Researcher: The target is a deazaflavin-dependent oxidoreductase of the nitroreductase family, from Streptosporangiales: MTSADLPPRLARMSRVPARLLSWGVPMGPLRLLRTTGRRSGLLRTAPVALLKFDGREWLVSPFGDTHWVHNVRADGRAEVGRGRRFRRVRLTEVTGGREQAVLRAYRRKFGIVPFVRDTFDARPDAPRPVFLIDPPS

The starting design is a minibinder of 76 residues: DPGEAFYALFSAMMMPAAALDGKDDDGYFDPNEGLDDVSEEEMKRILKKLDKLEKALSKGKVSFKEFVKRYMKIFD

How does it sit on the target?

Modeller: All the structures and binding effects here are computed, and none is measured. The binder's first helix lies across a largely nonpolar surface that includes target P17, L30, P47, F63 and F110. A long, acidic loop follows, meeting target R38, R39 and R44, then R15 and R19. The second and third helices cover target M13, V16, L20 and W23.

Researcher: Does the F29L variant, changed in the binder's long loop, outperform the starting design?

Modeller: No, it is predicted to underperform. Binder F29 rests against target A18, T45 and P47, while the leucine variant has no reliable pose. Leucine is also hydrophobic, so the breadth of the ring may be what matters. The start remains the running best.

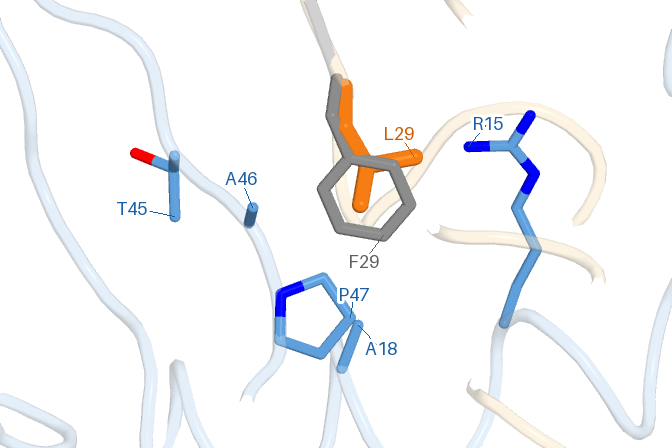
F29L near target A18, T45 and P47, with the old side chain gray, the new one orange and target residues blue. Throughout, dashed lines are the polar contacts of just the one model drawn; the discussion ignores those that don't recur across predictions.

Researcher: Does D21K, in the first helix, strengthen binding?

Modeller: No, predicted binding gets weaker. Binder D21 only grazes target S3, and the lysine variant cannot be placed with confidence. A long, positive side chain may be unwelcome at a site so rich in arginine.

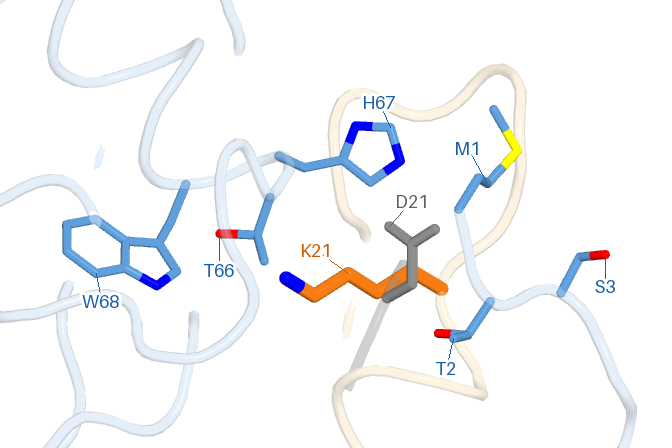
D21K with target S3, T66, H67 and W68.

Researcher: Does A17M, in the same helix, gain or lose affinity compared with the running best?

Modeller: Neither; predicted affinity is conserved. Alanine touches target S14, and methionine reaches R15 as well. Elsewhere, binder D25 loses its backbone hydrogen bond to target R38, and binder Y71 leaves target M13. The gain and losses may cancel, and alanine stays.

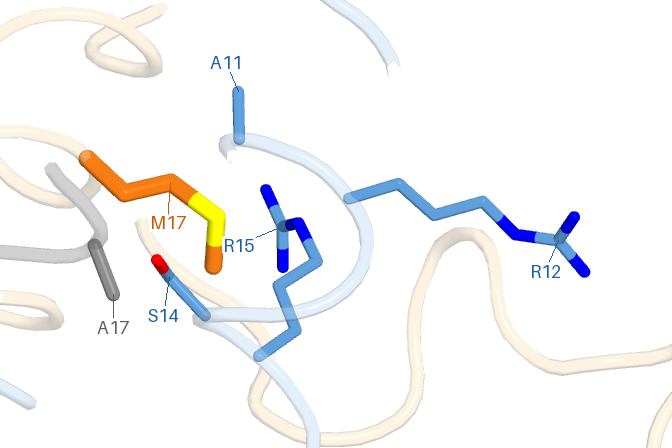
A17M near target S14 and R15, with the old binder laid onto the new pose.

Researcher: What would you anticipate from A18E, next door?

Modeller: A decline in predicted binding. Binder A18 sits against target P47, and no trustworthy pose emerges with glutamate. A spot that suits a methyl group probably has trouble accommodating a larger, charged one.

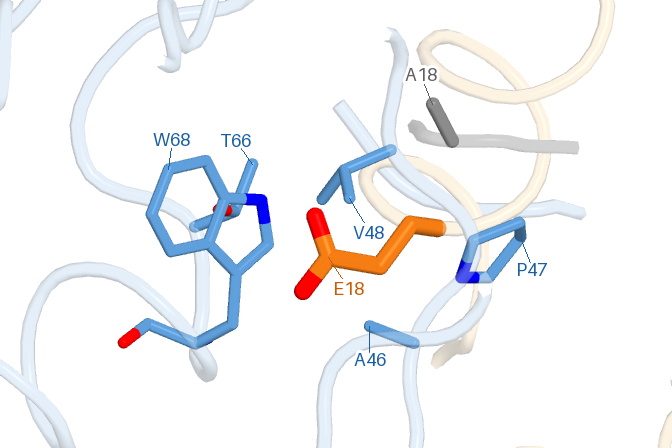
A18E near target P47, V48 and W68, with the variant laid onto the earlier design's pose.

Researcher: Suppose D21S were present. Would this be a poorer binder?

Modeller: No, it is predicted to be about as good, and the running best keeps aspartate. A faint contact with target S3 gives way to a faint one with target H67. The negative charge seems dispensable in this design, which suggests that lysine's trouble is its length or positive charge.

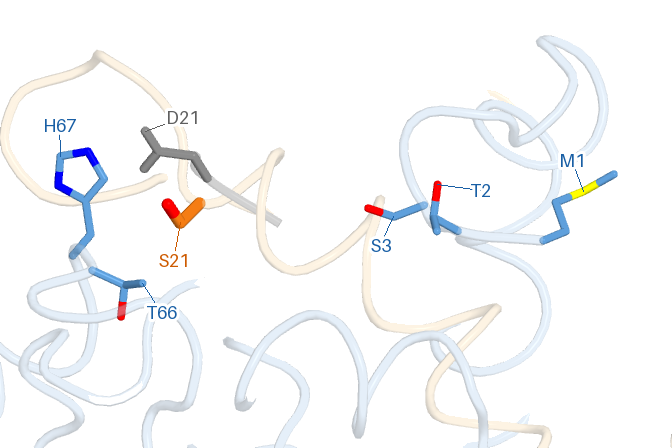
D21S with target S3, T66 and H67.

Researcher: What does G27K, in the long loop, do to affinity?

Modeller: It reduces predicted affinity. Binder G27 brushes target R44, T45 and H67, whereas the lysine variant's placement is uncertain. Glycine may permit a turn that other residues resist, and lysine could also bring positive charge close to target R44.

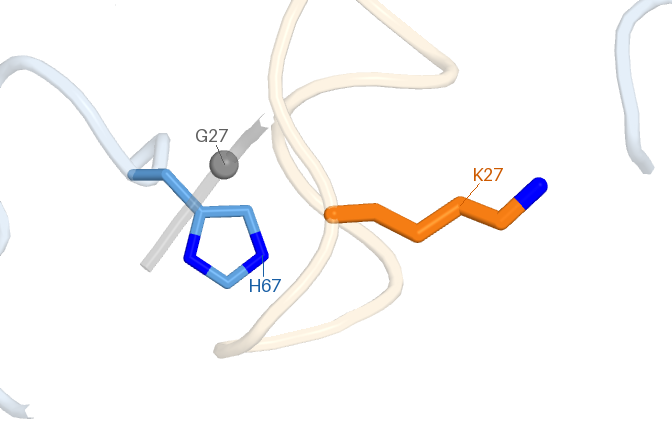
G27K beside target H67.

Researcher: Does N32F, further along the loop, outperform the running best?

Modeller: No, it is predicted to underperform by a wide margin. Binder N32 lies against target R19 and hydrogen-bonds to it. A phenylalanine side chain cannot make that bond, a plausible cause, though the variant has no dependable pose to confirm it.

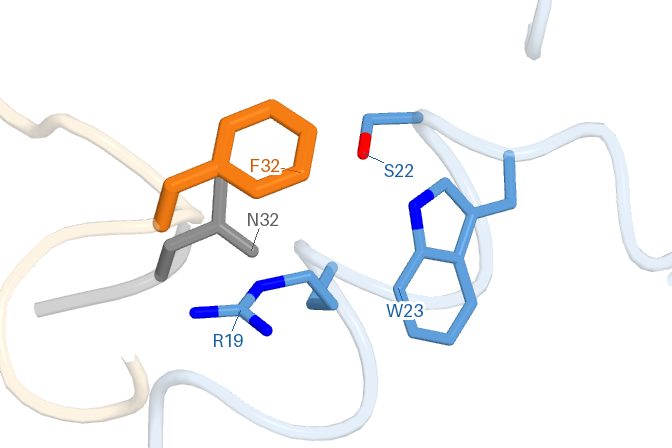
N32F with target R19, S22 and W23.

Researcher: Does F10Q, in the first helix, strengthen binding?

Modeller: Yes, it strengthens predicted binding and becomes the running best. Binder F10 has no consistent target contact, and glutamine only skims target M27 and L30. Elsewhere, binder D21 gains a hydrogen bond to the backbone of target S3 as binder L20 leaves that residue, and binder F75 meets target R12. Removing a bulky ring may let the binder settle differently.

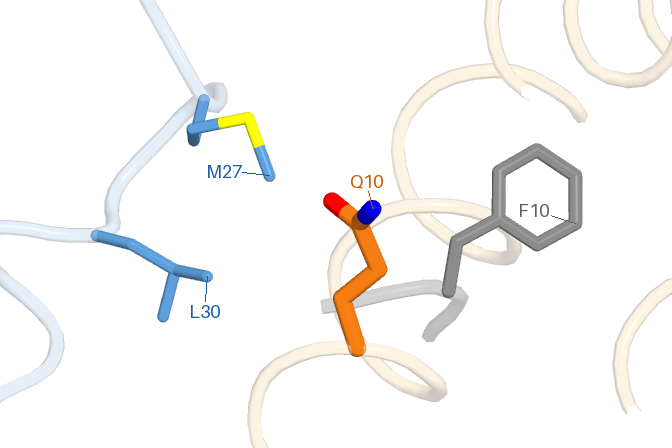
F10Q near target M27 and L30, with the old binder laid onto the new pose.

Researcher: With F10Q carried forward, does the loop mutation D30Y gain or lose affinity?

Modeller: It loses affinity in the predictions. The backbone of binder D30 hydrogen-bonds to target R15, while tyrosine holds no lasting contact. The backbone bond from binder V38 to target R19 also goes, along with the new contacts of binder D21 and F75. Aspartate may help shape the loop so that its backbone faces these arginines.

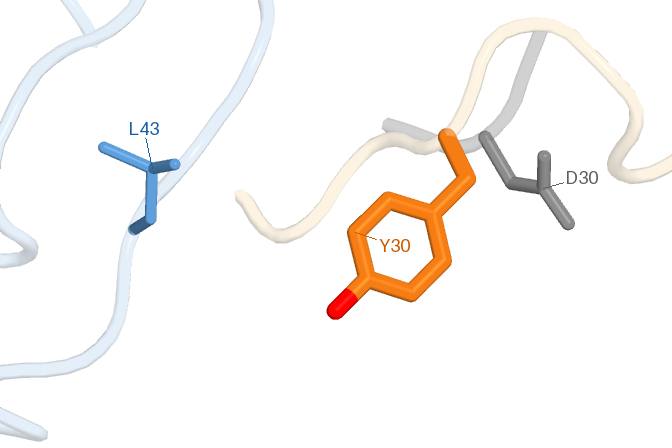
D30Y with target L43.

Researcher: What would you anticipate from changing binder position 10 again, with Q10V?

Modeller: Essentially no change in predicted binding, so glutamine stays. Valine replaces glutamine's light touches with packing against target P17 and L30, but binder A19 loses target F63. Since a polar and a nonpolar residue do equally well, the earlier gain probably comes from shedding phenylalanine.

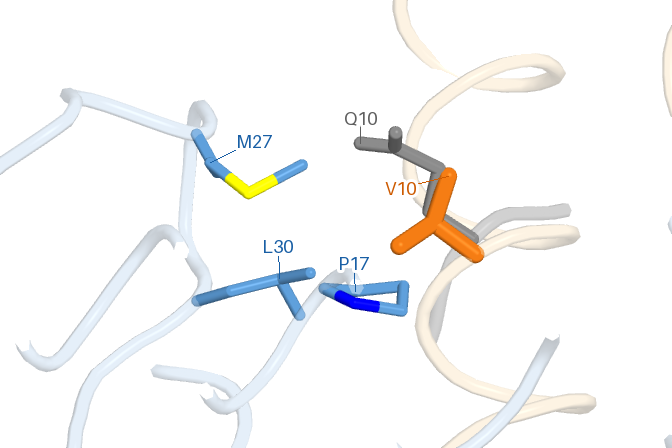
Q10V with target P17, M27 and L30.

Researcher: Suppose the second helix carried I46S. Would the binder be poorer?

Modeller: Yes, it is predicted to be poorer. Binder I46 just reaches target V16, and serine makes no steady contact. Binder D21 also loses its bond to target S3, and binder F75 parts from target R12. Isoleucine may support the binder's own packing more than its light contact suggests.

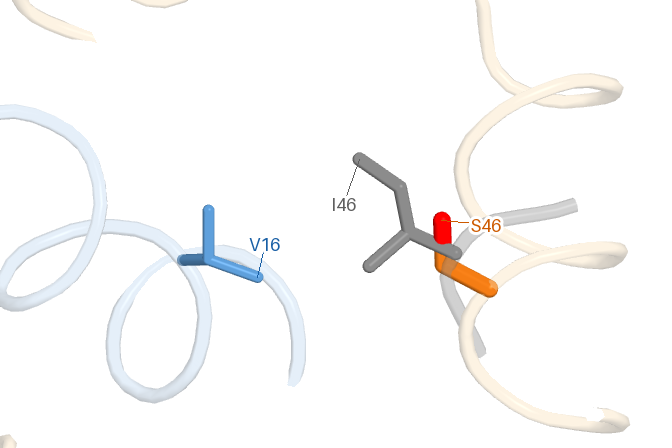
I46S beside target V16.

Researcher: What does M14T, in the first helix, do to affinity?

Modeller: It raises predicted affinity and joins F10Q in the running best. Binder M14 spreads over target S14, P17, A18, L21, L30 and P47, and threonine keeps only P17, L30 and P47. Binder Q10, M15 and A17 now pack against target M27, V48 and S14 respectively, while binder A12, P16 and F29 lose target V113, F115 and T45. A shorter side chain may seat the helix better even though it touches less itself.

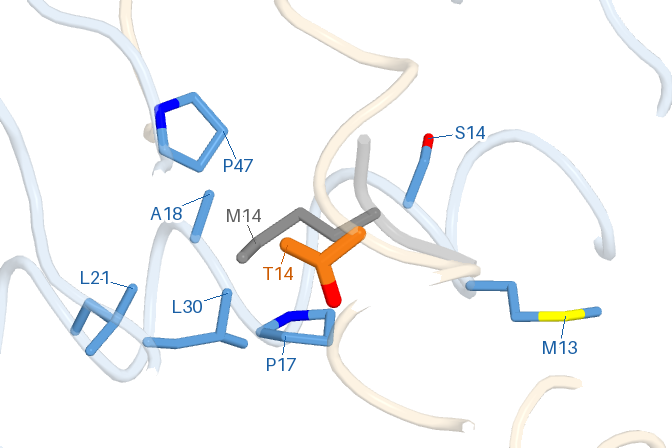
M14T among target S14, P17, L21, L30 and P47.

Researcher: Does F29I, back in the loop, outperform this running best?

Modeller: No, it is predicted to underperform. Here binder F29 packs against target R15, A18 and P47, whereas isoleucine only grazes R15, T45, A46 and P47. Binder M15 loses target V48 and F63, and gains such as a salt bridge from binder D26 to target R44 do not compensate. Both leucine and isoleucine fall short, which points to a preference for the broad, flat ring.

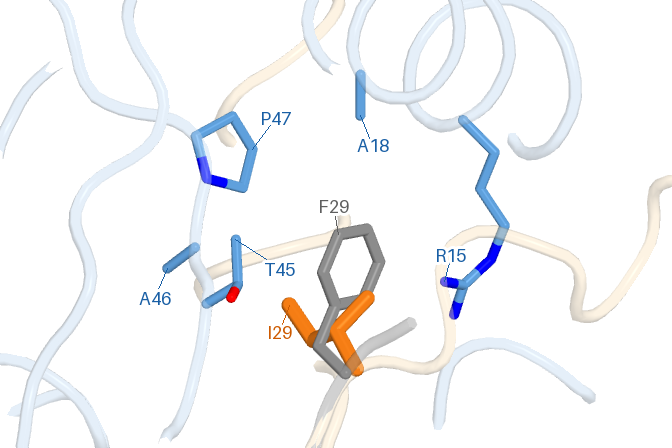
F29I with target R15, A18, T45, A46 and P47.

Researcher: Does P16L, in the first helix, strengthen binding?

Modeller: Yes, it strengthens predicted binding and is carried forward with F10Q and M14T. Both residues lie against target F63. Binder D26 gains a salt bridge to target R44, while binder M15 loses target P62 and F63 and binder A18 loses target A46, so contacts give no clear explanation. Proline lacks the backbone NH that helices use for hydrogen bonding, and leucine may make this helix more regular.

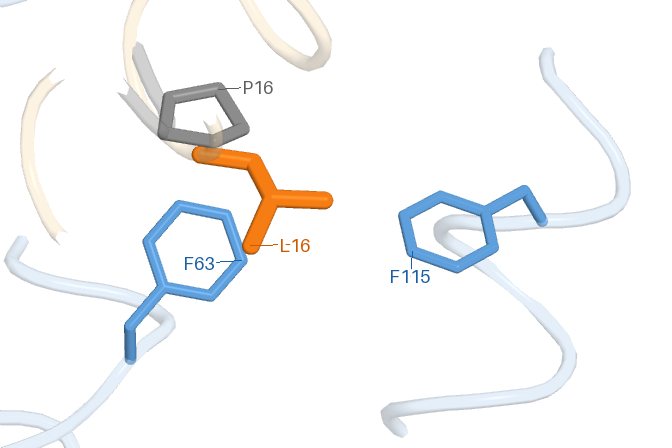
P16L with target F63 and F115.

Researcher: Does S11V, in that same helix, gain or lose affinity?

Modeller: It loses a great deal of predicted affinity. Binder S11 lightly touches target P29, L30, A49 and F110, and valine presses on L30 and A49. Despite some new contacts elsewhere, binder T14 loses target P17, and binder M15 loses target V48 and A49. The branched side chain may act as a wedge that displaces its neighbours.

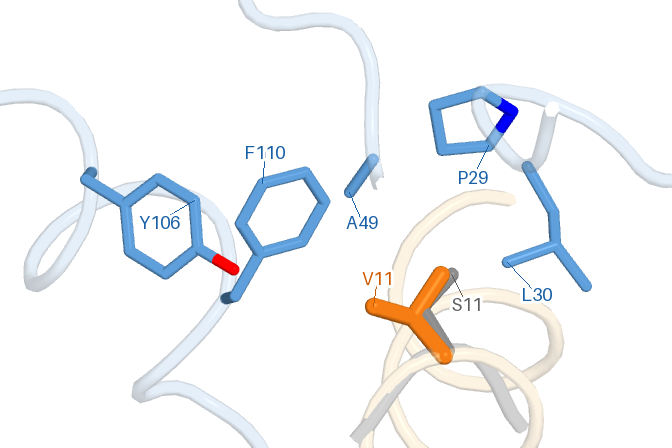
S11V among target P29, L30, A49, Y106 and F110.

Researcher: What would you anticipate from L35V, in the long loop?

Modeller: A decline in predicted binding. Binder L35 nestles against target R15, V16 and R19, and its backbone hydrogen-bonds to R19. Valine keeps none of this, and binder D21 and E42 lose their polar links to target S3 and R12 respectively. Valine is probably too short to anchor the loop here.

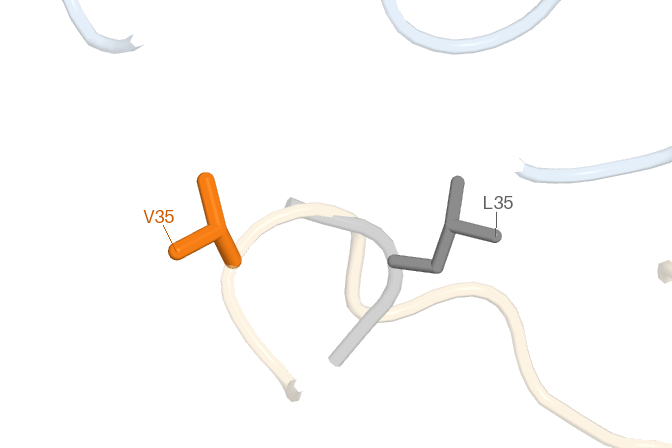
L35V, with the old binder laid onto the new pose and no target residue close enough to be drawn.

Researcher: Which design is best overall?

Modeller: The one carrying F10Q, M14T and P16L, which is predicted to bind far better than the start: DPGEAFYALQSAMTMLAAALDGKDDDGYFDPNEGLDDVSEEEMKRILKKLDKLEKALSKGKVSFKEFVKRYMKIFD

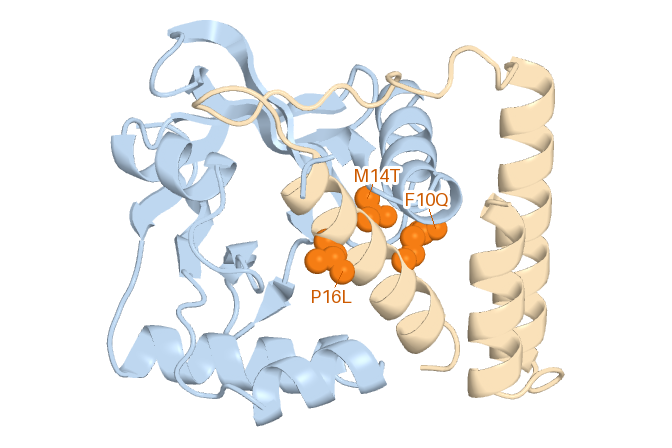
The whole final complex, with the target pale blue, the binder pale orange and the side chains that differ from the start as orange spheres.

Researcher: What does this target want from a binder?

Modeller: The predictions favor a first helix with compact side chains where it meets target L30 and P47: serine at binder position 11, threonine at 14 and alanine at 18. They prefer leucine to proline at 16, against target F63, and glutamine or valine to phenylalanine at 10. Position 17 tolerates methionine and 21 tolerates serine, at least in the starting design.

In the binder's loop, they favor glycine at 27, phenylalanine at 29, aspartate at 30, asparagine at 32 and leucine at 35, the last two holding target R19. Binder D24 and D26 pair with target R44, and binder M43, L47 and F75 cover the nonpolar patch around target V16 and L20, though no trial tests those positions. Beside that patch, isoleucine is preferred to serine at binder position 46.

The predictions argue most strongly against valine at binder position 11 and phenylalanine at 32. They also disfavor glutamate at 18, lysine at 21 or 27, tyrosine at 30, and smaller aliphatic residues at 29 or 35. Extra contact at one position is worth weighing against what its neighbours lose.